Client: My target is a baseplate assembly protein from Pseudomonadota: MYHALSAAADVMDASATSPAPGQVLVTVQSRTGDGTAPQALLDEVATILTNDDVRPLTDSVTVQSAKIVPYAIRGRVYTYAGTDSAVVMREALRSLQAYLDEAHRLGRDVPESAIKAKLFADGVQRVELESPAADIRISRTQAAYCTAIDIVHAGIDE

My starting minibinder is: DDEDEEEFEYIVEKFEENMEEFEEEFEEYGEGLSEEELERTRRAFFRAIFVIMFIVLKRVNPEYAEEFRELFRRL

Computed backbone of the complex, before any changes:
Amino acid sequence: MYHALSAAADVMDASATSPAPGQVLVTVQSRTGDGTAPQALLDEVATILTNDDVRPLTDSVTVQSAKIVPYAIRGRVYTYAGTDSAVVMREALRSLQAYLDEAHRLGRDVPESAIKAKLFADGVQRVELESPAADIRISRTQAAYCTAIDIVHAGIDE
Amino acid sequence: DDEDEEEFEYIVEKFEENMEEFEEEFEEYGEGLSEEELERTRRAFFRAIFVIMFIVLKRVNPEYAEEFRELFRRL
């Protein structure tokens, strides 16, 4: 029990699906790295599922790691004249990073429009997003993971 | 306690979301299974959902998660 409770702290997210008759699939996203769950973590979750204190439904349940869908963000930000562009850019990137952390969950799509919206801090005039070129669509057995952010201050505009 | 109420509501919402998705999947292929197979599949899913709720609650509020586990064990 203690080890199972310790393993629970390493789980970022989990989901259950039934992909075929008589099957239940539990998907686990790790708190560490890109979210891939190592086998030891999967085994500990499976142990929780088979614990005698919780009744006996093991013969149709499998436990697997989330499939990680990597993406990179590239783009340009323009700021209004009369603003401190360094402060504006810092706020835009902070807002974006907060969103990306929240979106790193099972079944959470990452729309292009959401990325743009999070970059629109006070003082941002325009955002031009090169990558991703389309929405990142995520199933309940997947999680998106941002591998790089390359957002540059491209100029001042009116 | 307002914080405990919000965290509990989040767990309930996550439980309801998983149940709704399961019902959709189960309707697609559940016909043709024996009553015993249907019952086993349903029980396995409920157990999986409970474990998922416990794991998520443990991360969000460890003290409340332990109270939740104790209540479930008594039911």

Where do they meet?

Consultant: Binder helices 1 and 2 cover the target's Met12–Thr17 strand and the loop after it. Helix 1 faces polar target residues, including Asp13, Ser18 and Arg140; helix 2 faces the target's hydrophobic Val24, Ile48 and Leu49. All structures and outcomes here are computed, with nothing measured in a lab.

Client: Binder Tyr29 hydrogen-bonds to target Ser18 and rests against Ala20 and Pro21. Is Tyr29Trp good or bad news for binding?

Consultant: Bad news, by prediction. No reliable pose emerges; the larger ring may fit this loop poorly.

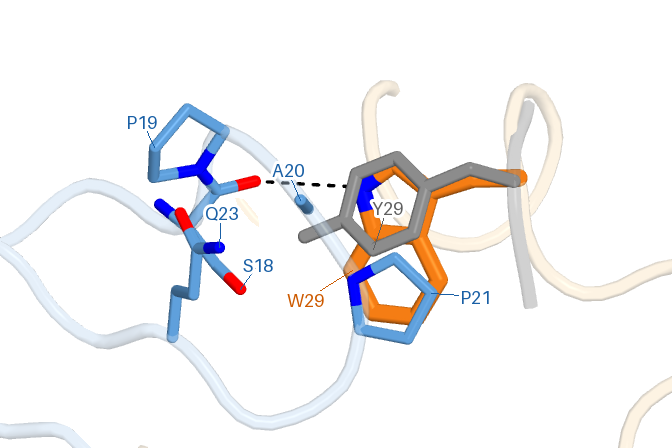
Tyr29Trp beside target Ser18–Pro21, with the old side chain gray, the new one orange and target residues blue. These views use one predicted model apiece and draw its polar contacts as dashes; the description keeps to bonds found in a majority of the models.

Client: Binder Ile49 grazes target Ala16. Would Ile49Val bind less well than the running best?

Consultant: No, predicted binding is about the same, so isoleucine stays. Valine grazes the same residue, suggesting the extra carbon matters little.

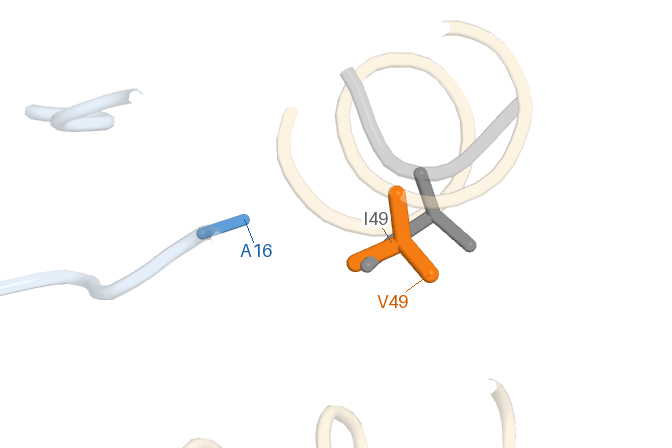
Ile49Val beside target Ala16.

Client: Binder Ala44 brushes target Val24, Leu57, Ser60 and Val61. Will Ala44Asn engage the target more strongly?

Consultant: Yes, far more strongly in the prediction, making it the running best. Asn44 only skims target Val24 and Pro56, which doesn't explain the gain. Elsewhere, binder Tyr10 gains a hydrogen bond to target Arg108, and binder Phe15 meets target Ala14.

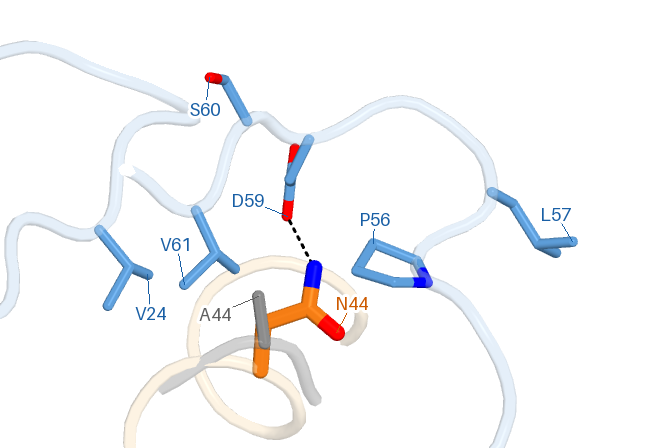
Ala44Asn among target Val24, Pro56 and Asp59.

Client: Binder Val56 lies against target Asp13. Should I expect Val56Asp to boost binding?

Consultant: No, expect a decline. Asp56 holds no lasting contact, plausibly because target Asp13 repels it.

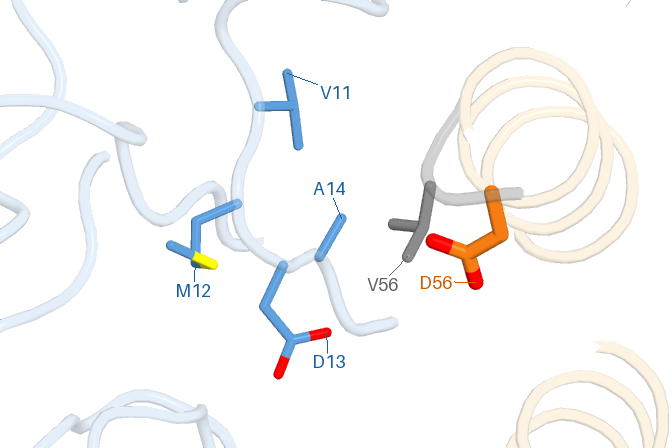
Val56Asp beside target Val11–Ala14.

Client: Binder Lys14 forms a salt bridge with target Asp13, while binder Glu25 grazes target Ser18 and binder Tyr29 hydrogen-bonds to it. Which binds more tightly, Lys14Phe/Glu25Arg/Tyr29Arg or the running best?

Consultant: The running best, by a wide predicted margin. The mutant has no dependable pose. Losing the salt bridge and adding positive charge near target arginines could both contribute.

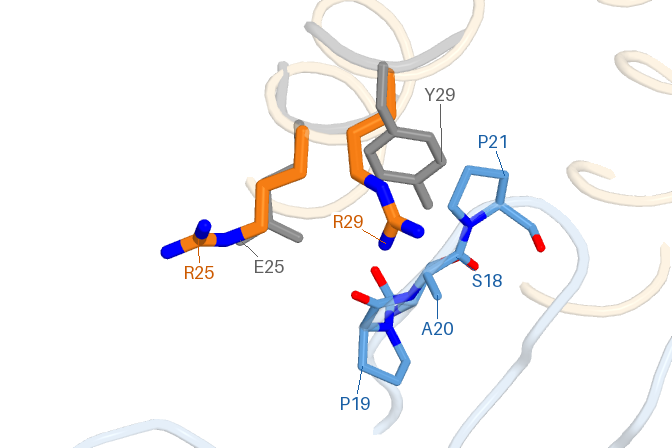
Tyr29Arg and Glu25Arg, laid onto the earlier pose, beside target Ser18–Pro21.

Client: Binder Arg59 hydrogen-bonds to the target's Met12 backbone, touches its Arg31 and sits near its Arg105. If I order Arg59Glu, is binding better or worse?

Consultant: Far worse, as predicted binding goes, with no settled pose. Those nearby arginines might seem to welcome an acid, so the contacts leave this unexplained.

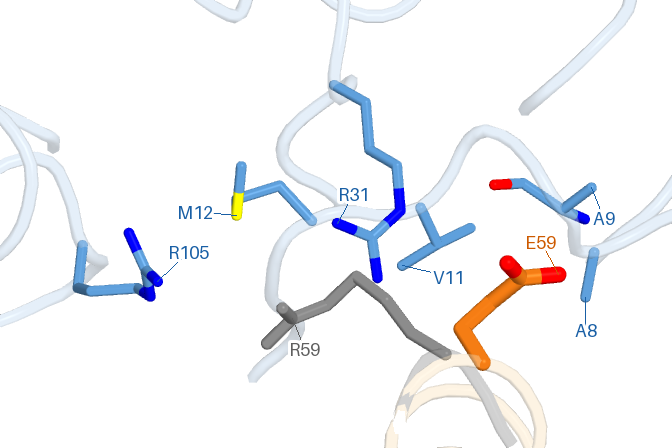
Arg59Glu near target Met12, Arg31 and Arg105.

Client: Binder Ala48 lightly touches target Val24, Val26 and Leu49. What news does Ala48Pro bring?

Consultant: Very bad news for predicted binding, and no trustworthy pose. Proline lacks a backbone hydrogen-bond donor and probably distorts helix 2.

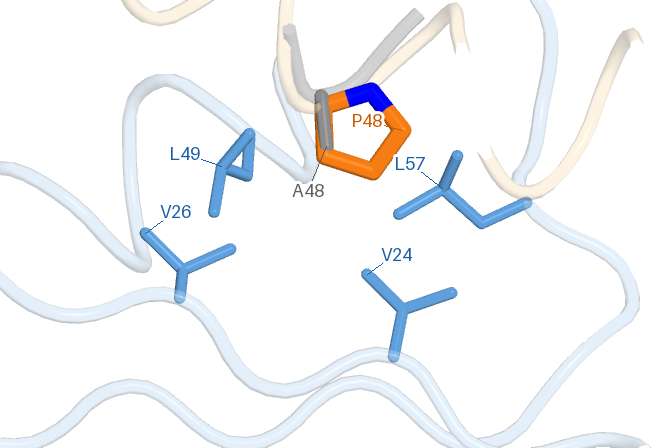
Ala48Pro facing target Val24, Val26 and Leu49.

Client: Binder Ile52 covers target Ala14–Ala16, binder Arg59 holds target Met12, and binder Leu75 has no steady partner. Would Ile52Val/Arg59Gly/Leu75Val bind less well?

Consultant: No, it is predicted to bind better and becomes the running best. Val52 meets target Ala14 and Leu49, while Gly59 skims target Ala8 and Arg31. The pose shifts, bringing binder Tyr10 to target Asp13 and Arg105. Smaller side chains may let helix 2 settle differently, but no single edit earns the credit.

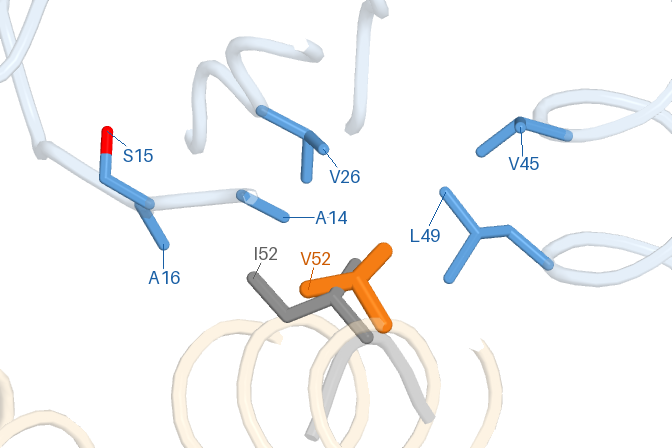
Ile52Val among target Ala14–Ala16 and Leu49.

Client: Binder Tyr29 still hydrogen-bonds to target Ser18, through both the serine's side chain and backbone. Will Tyr29Trp engage more strongly in this design?

Consultant: No, far less strongly, as modelled. Tryptophan keeps the backbone bond but loses the other, and the pose shifts. Tyrosine's hydroxyl seems better placed for this serine.

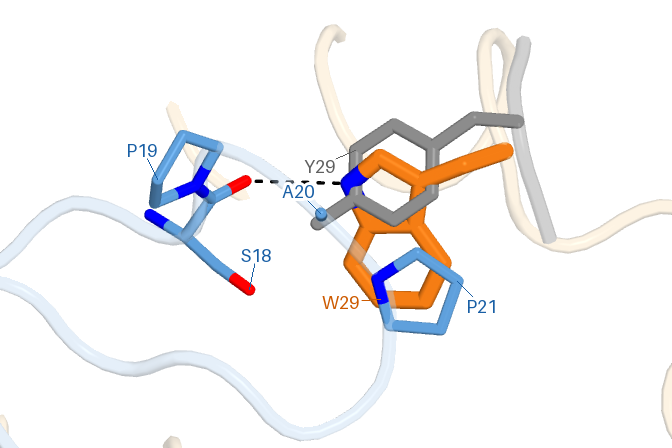
Tyr29Trp against target Ser18–Pro21.

Client: Binder Ala48 brushes target Val24, binder Gly59 skims target Arg31, and binder Arg69 has no stable contact. Should I expect a boost from Ala48Thr/Gly59Arg/Arg69Glu?

Consultant: No, expect a decline. Thr48 meets target Val24, Arg59 regains target Met12, and Glu69 reaches target Met1 and Tyr2. However, binder Tyr10 loses target Asp13 and Arg105, which may outweigh those additions.

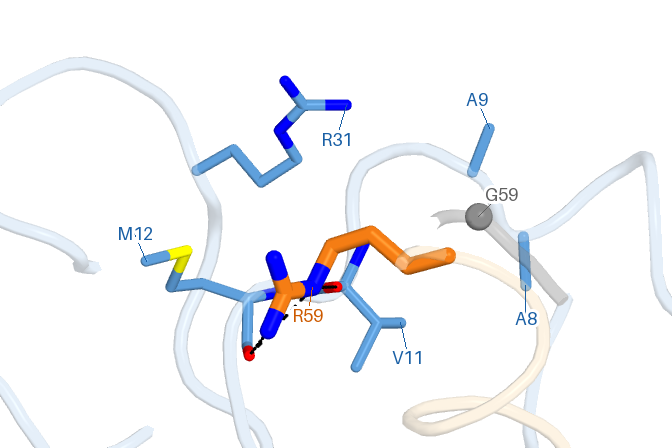
Gly59Arg near target Ala8, Met12 and Arg31.

Client: Binder Glu7 and Glu21 pair with target Arg105 and Arg140 respectively; binder Glu66 has no regular partner. Which binds more tightly, Glu7Gln/Glu21Pro/Glu66Gln or the running best?

Consultant: The prediction strongly favors the running best. Pro21 still touches target Arg140, but both salt bridges disappear, and proline may also bend helix 1.

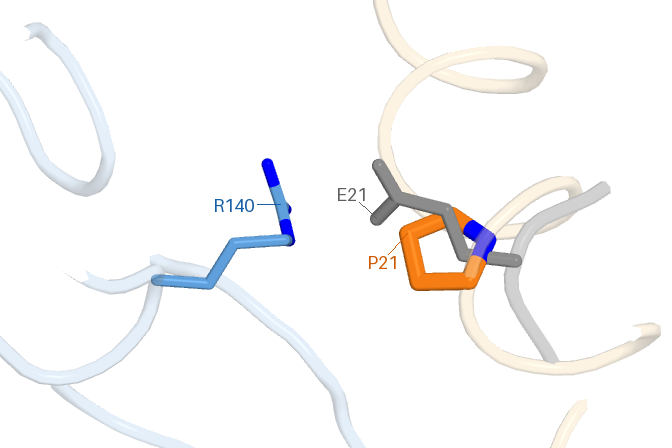
Glu21Pro beside target Arg140.

Client: Binder Ile11 grazes target Arg105, binder Asn18 hydrogen-bonds to the target's Ala16 backbone, and binder Glu25 pairs with target Arg140. Before I order Ile11Lys/Asn18Lys/Glu25Arg, is it better or worse?

Consultant: Worse; predicted binding drops sharply, leaving no credible pose. Three added positive charges probably repel the target's arginines.

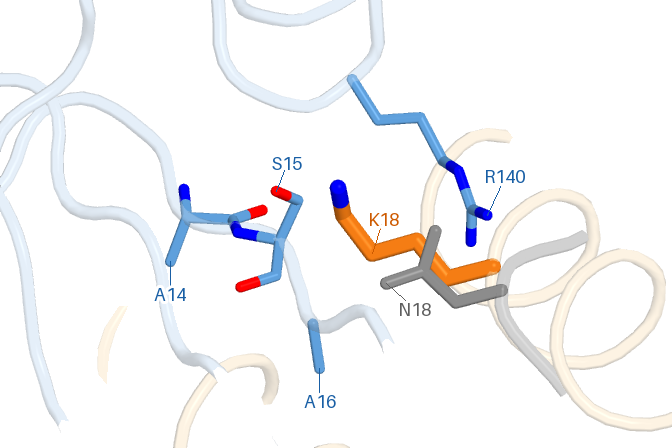
Asn18Lys, laid onto the earlier pose, near target Ala16 and Arg140.

Client: Binder Lys14 bonds to target Asp13 and Leu106, binder Leu33 rests on target Pro21, and binder Met53 brushes target Ala14. Is Lys14Ala/Leu33Lys/Met53Tyr good or bad news?

Consultant: Very bad news in the prediction, with no convincing pose. Losing lysine's salt bridge is one plausible cause, though the edits aren't separated.

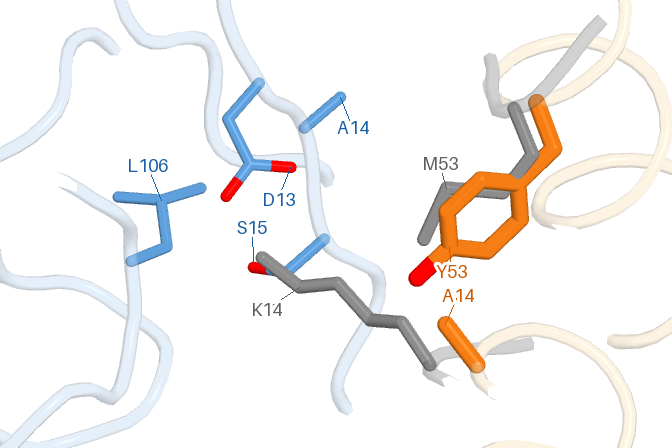
Lys14Ala and Met53Tyr near target Asp13, Ala14 and Leu106.

Client: Binder Glu7 pairs with target Arg105, binder Thr41 touches target Gly22, and binder Ala48 skims target Val24 and Leu49. Would Glu7Leu/Thr41Val/Ala48Leu bind less well?

Consultant: Yes, far less well, as computed. The binder sits differently: Leu7 loses contact, Val41 meets target Ala9, and Leu48 meets target Val45. Leucine may be too bulky at 48, and the lost salt bridge could matter too.

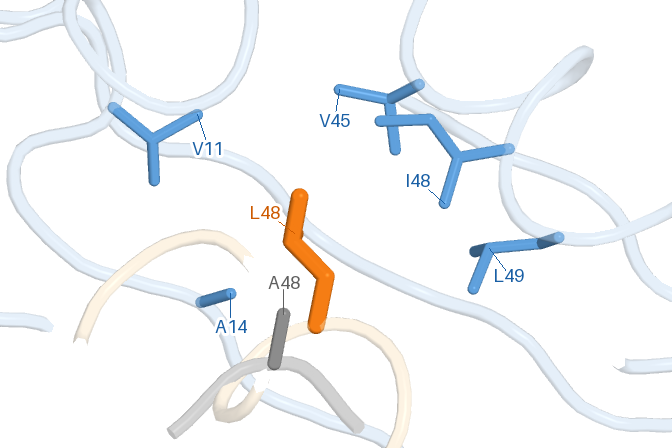
Ala48Leu near target Val45, Ile48 and Leu49, with the old binder laid onto the new pose.

Client: Binder Leu38 and Phe72 lack steady contacts, and binder Ala48 still skims target Val24 and Leu49. Will Leu38Lys/Ala48Thr/Phe72Tyr engage more strongly?

Consultant: Yes, more strongly by prediction, and it becomes the running best. Thr48 nestles against both those target residues, and binder Asn44 gains a hydrogen bond to target Asp59. Lys38 and Tyr72 stay unengaged. Threonine may fill a small gap, but it also appears in a losing mutant, so its own share is uncertain.

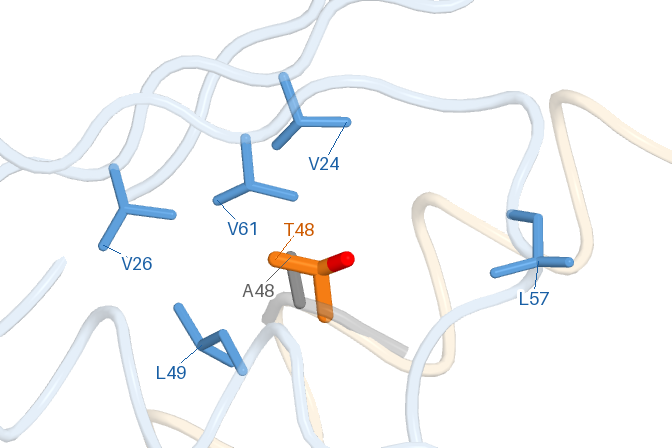
Ala48Thr among target Val24, Val26 and Leu49.

Client: Binder Glu67 makes no lasting target contact. Should I expect Glu67Ile to boost binding?

Consultant: No, expect a steep decline. Ile67 makes none either, yet the pose shifts and binder Glu7 and Glu21 lose their salt bridges. Local contacts don't explain why.

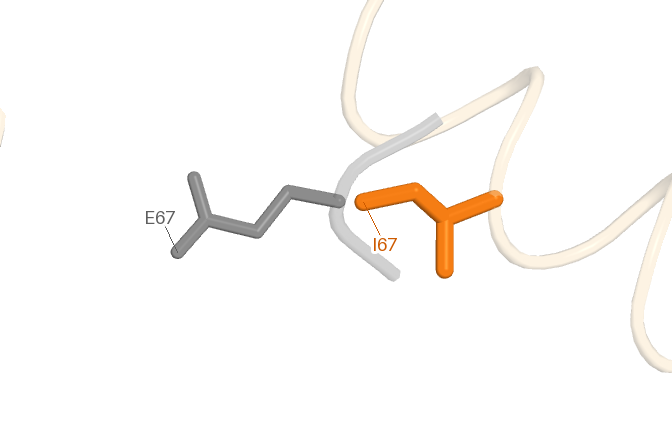
Glu67Ile, with the old binder laid onto the new pose and no target residue close enough to draw.

Client: Binder Glu7 pairs with target Arg105, binder Ile11 grazes target Asp13, and binder Asn18 bonds to target Ala16. Which binds more tightly, Glu7Met/Ile11Ala/Asn18Asp or the running best?

Consultant: The running best is predicted to. Asp18 keeps the backbone bond and adds a salt bridge to target Arg140, but Met7 merely leans on target Arg105 and Ala11 loses touch. Binder Lys14 also releases target Leu106. The new charge pair apparently cannot offset the losses.

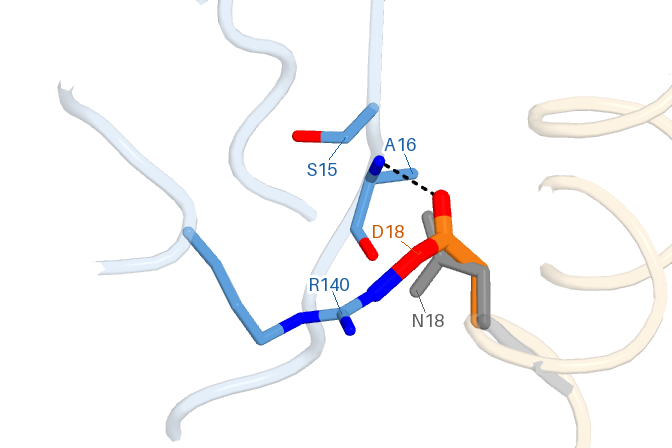
Asn18Asp beside target Ser15, Ala16 and Arg140.

Client: Binder Tyr10 hydrogen-bonds to target Asp13 and leans on its Arg105, binder Phe22 covers target Ser18, and binder Arg69 is unengaged. If I order Tyr10Ala/Phe22Thr/Arg69His, is it better or worse?

Consultant: Worse; predicted binding falls greatly. Ala10 and His69 have no steady partners, while Thr22 hydrogen-bonds to target Arg140. Removing two aromatic rings probably costs too much packing.

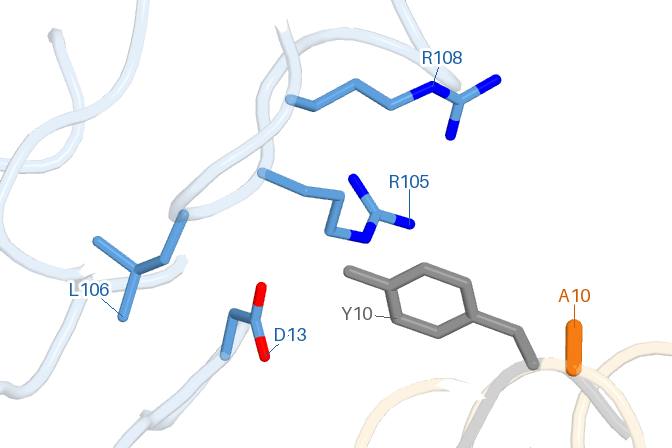
Tyr10Ala near target Asp13, Arg105 and Arg108.

Client: Which design is best overall?

Consultant: The one carrying Leu38Lys/Ala44Asn/Ala48Thr/Ile52Val/Arg59Gly/Phe72Tyr/Leu75Val, with a confidently modelled interface and far better predicted binding than the start: DDEDEEEFEYIVEKFEENMEEFEEEFEEYGEGLSEEEKERTRRNFFRTIFVVMFIVLKGVNPEYAEEFRELYRRV

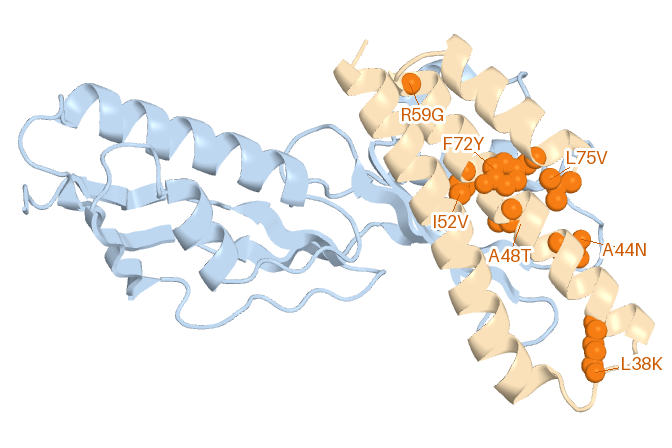
The final complex, target pale blue and binder pale orange, with side chains that differ from the start as orange spheres.

Client: What does this target want from a binder?

Consultant: On helix 1, the predictions favor complementary charges: Glu7 for target Arg105, Lys14 for target Asp13, and Glu21 and Glu25 for target Arg140. They also favor aromatic binder residues at 10 and 22, Asn18 bonding to the target's strand, and Tyr29 against target Ser18.

On helix 2, they favor Asn44, the clearest single gain, near target Asp59. Compact Thr48 and Val52 sit alongside hydrophobic Phe45, Val51, Ile55 and Val56, with glycine at 59, though many of these preferences rest on combined edits or contacts alone.

They disfavor added positive charge facing the target's arginines, prolines within the interface helices, tryptophan at 29, acids at 56 or 59, probably bulk at 48, and isoleucine at 67, even though it lies outside the interface.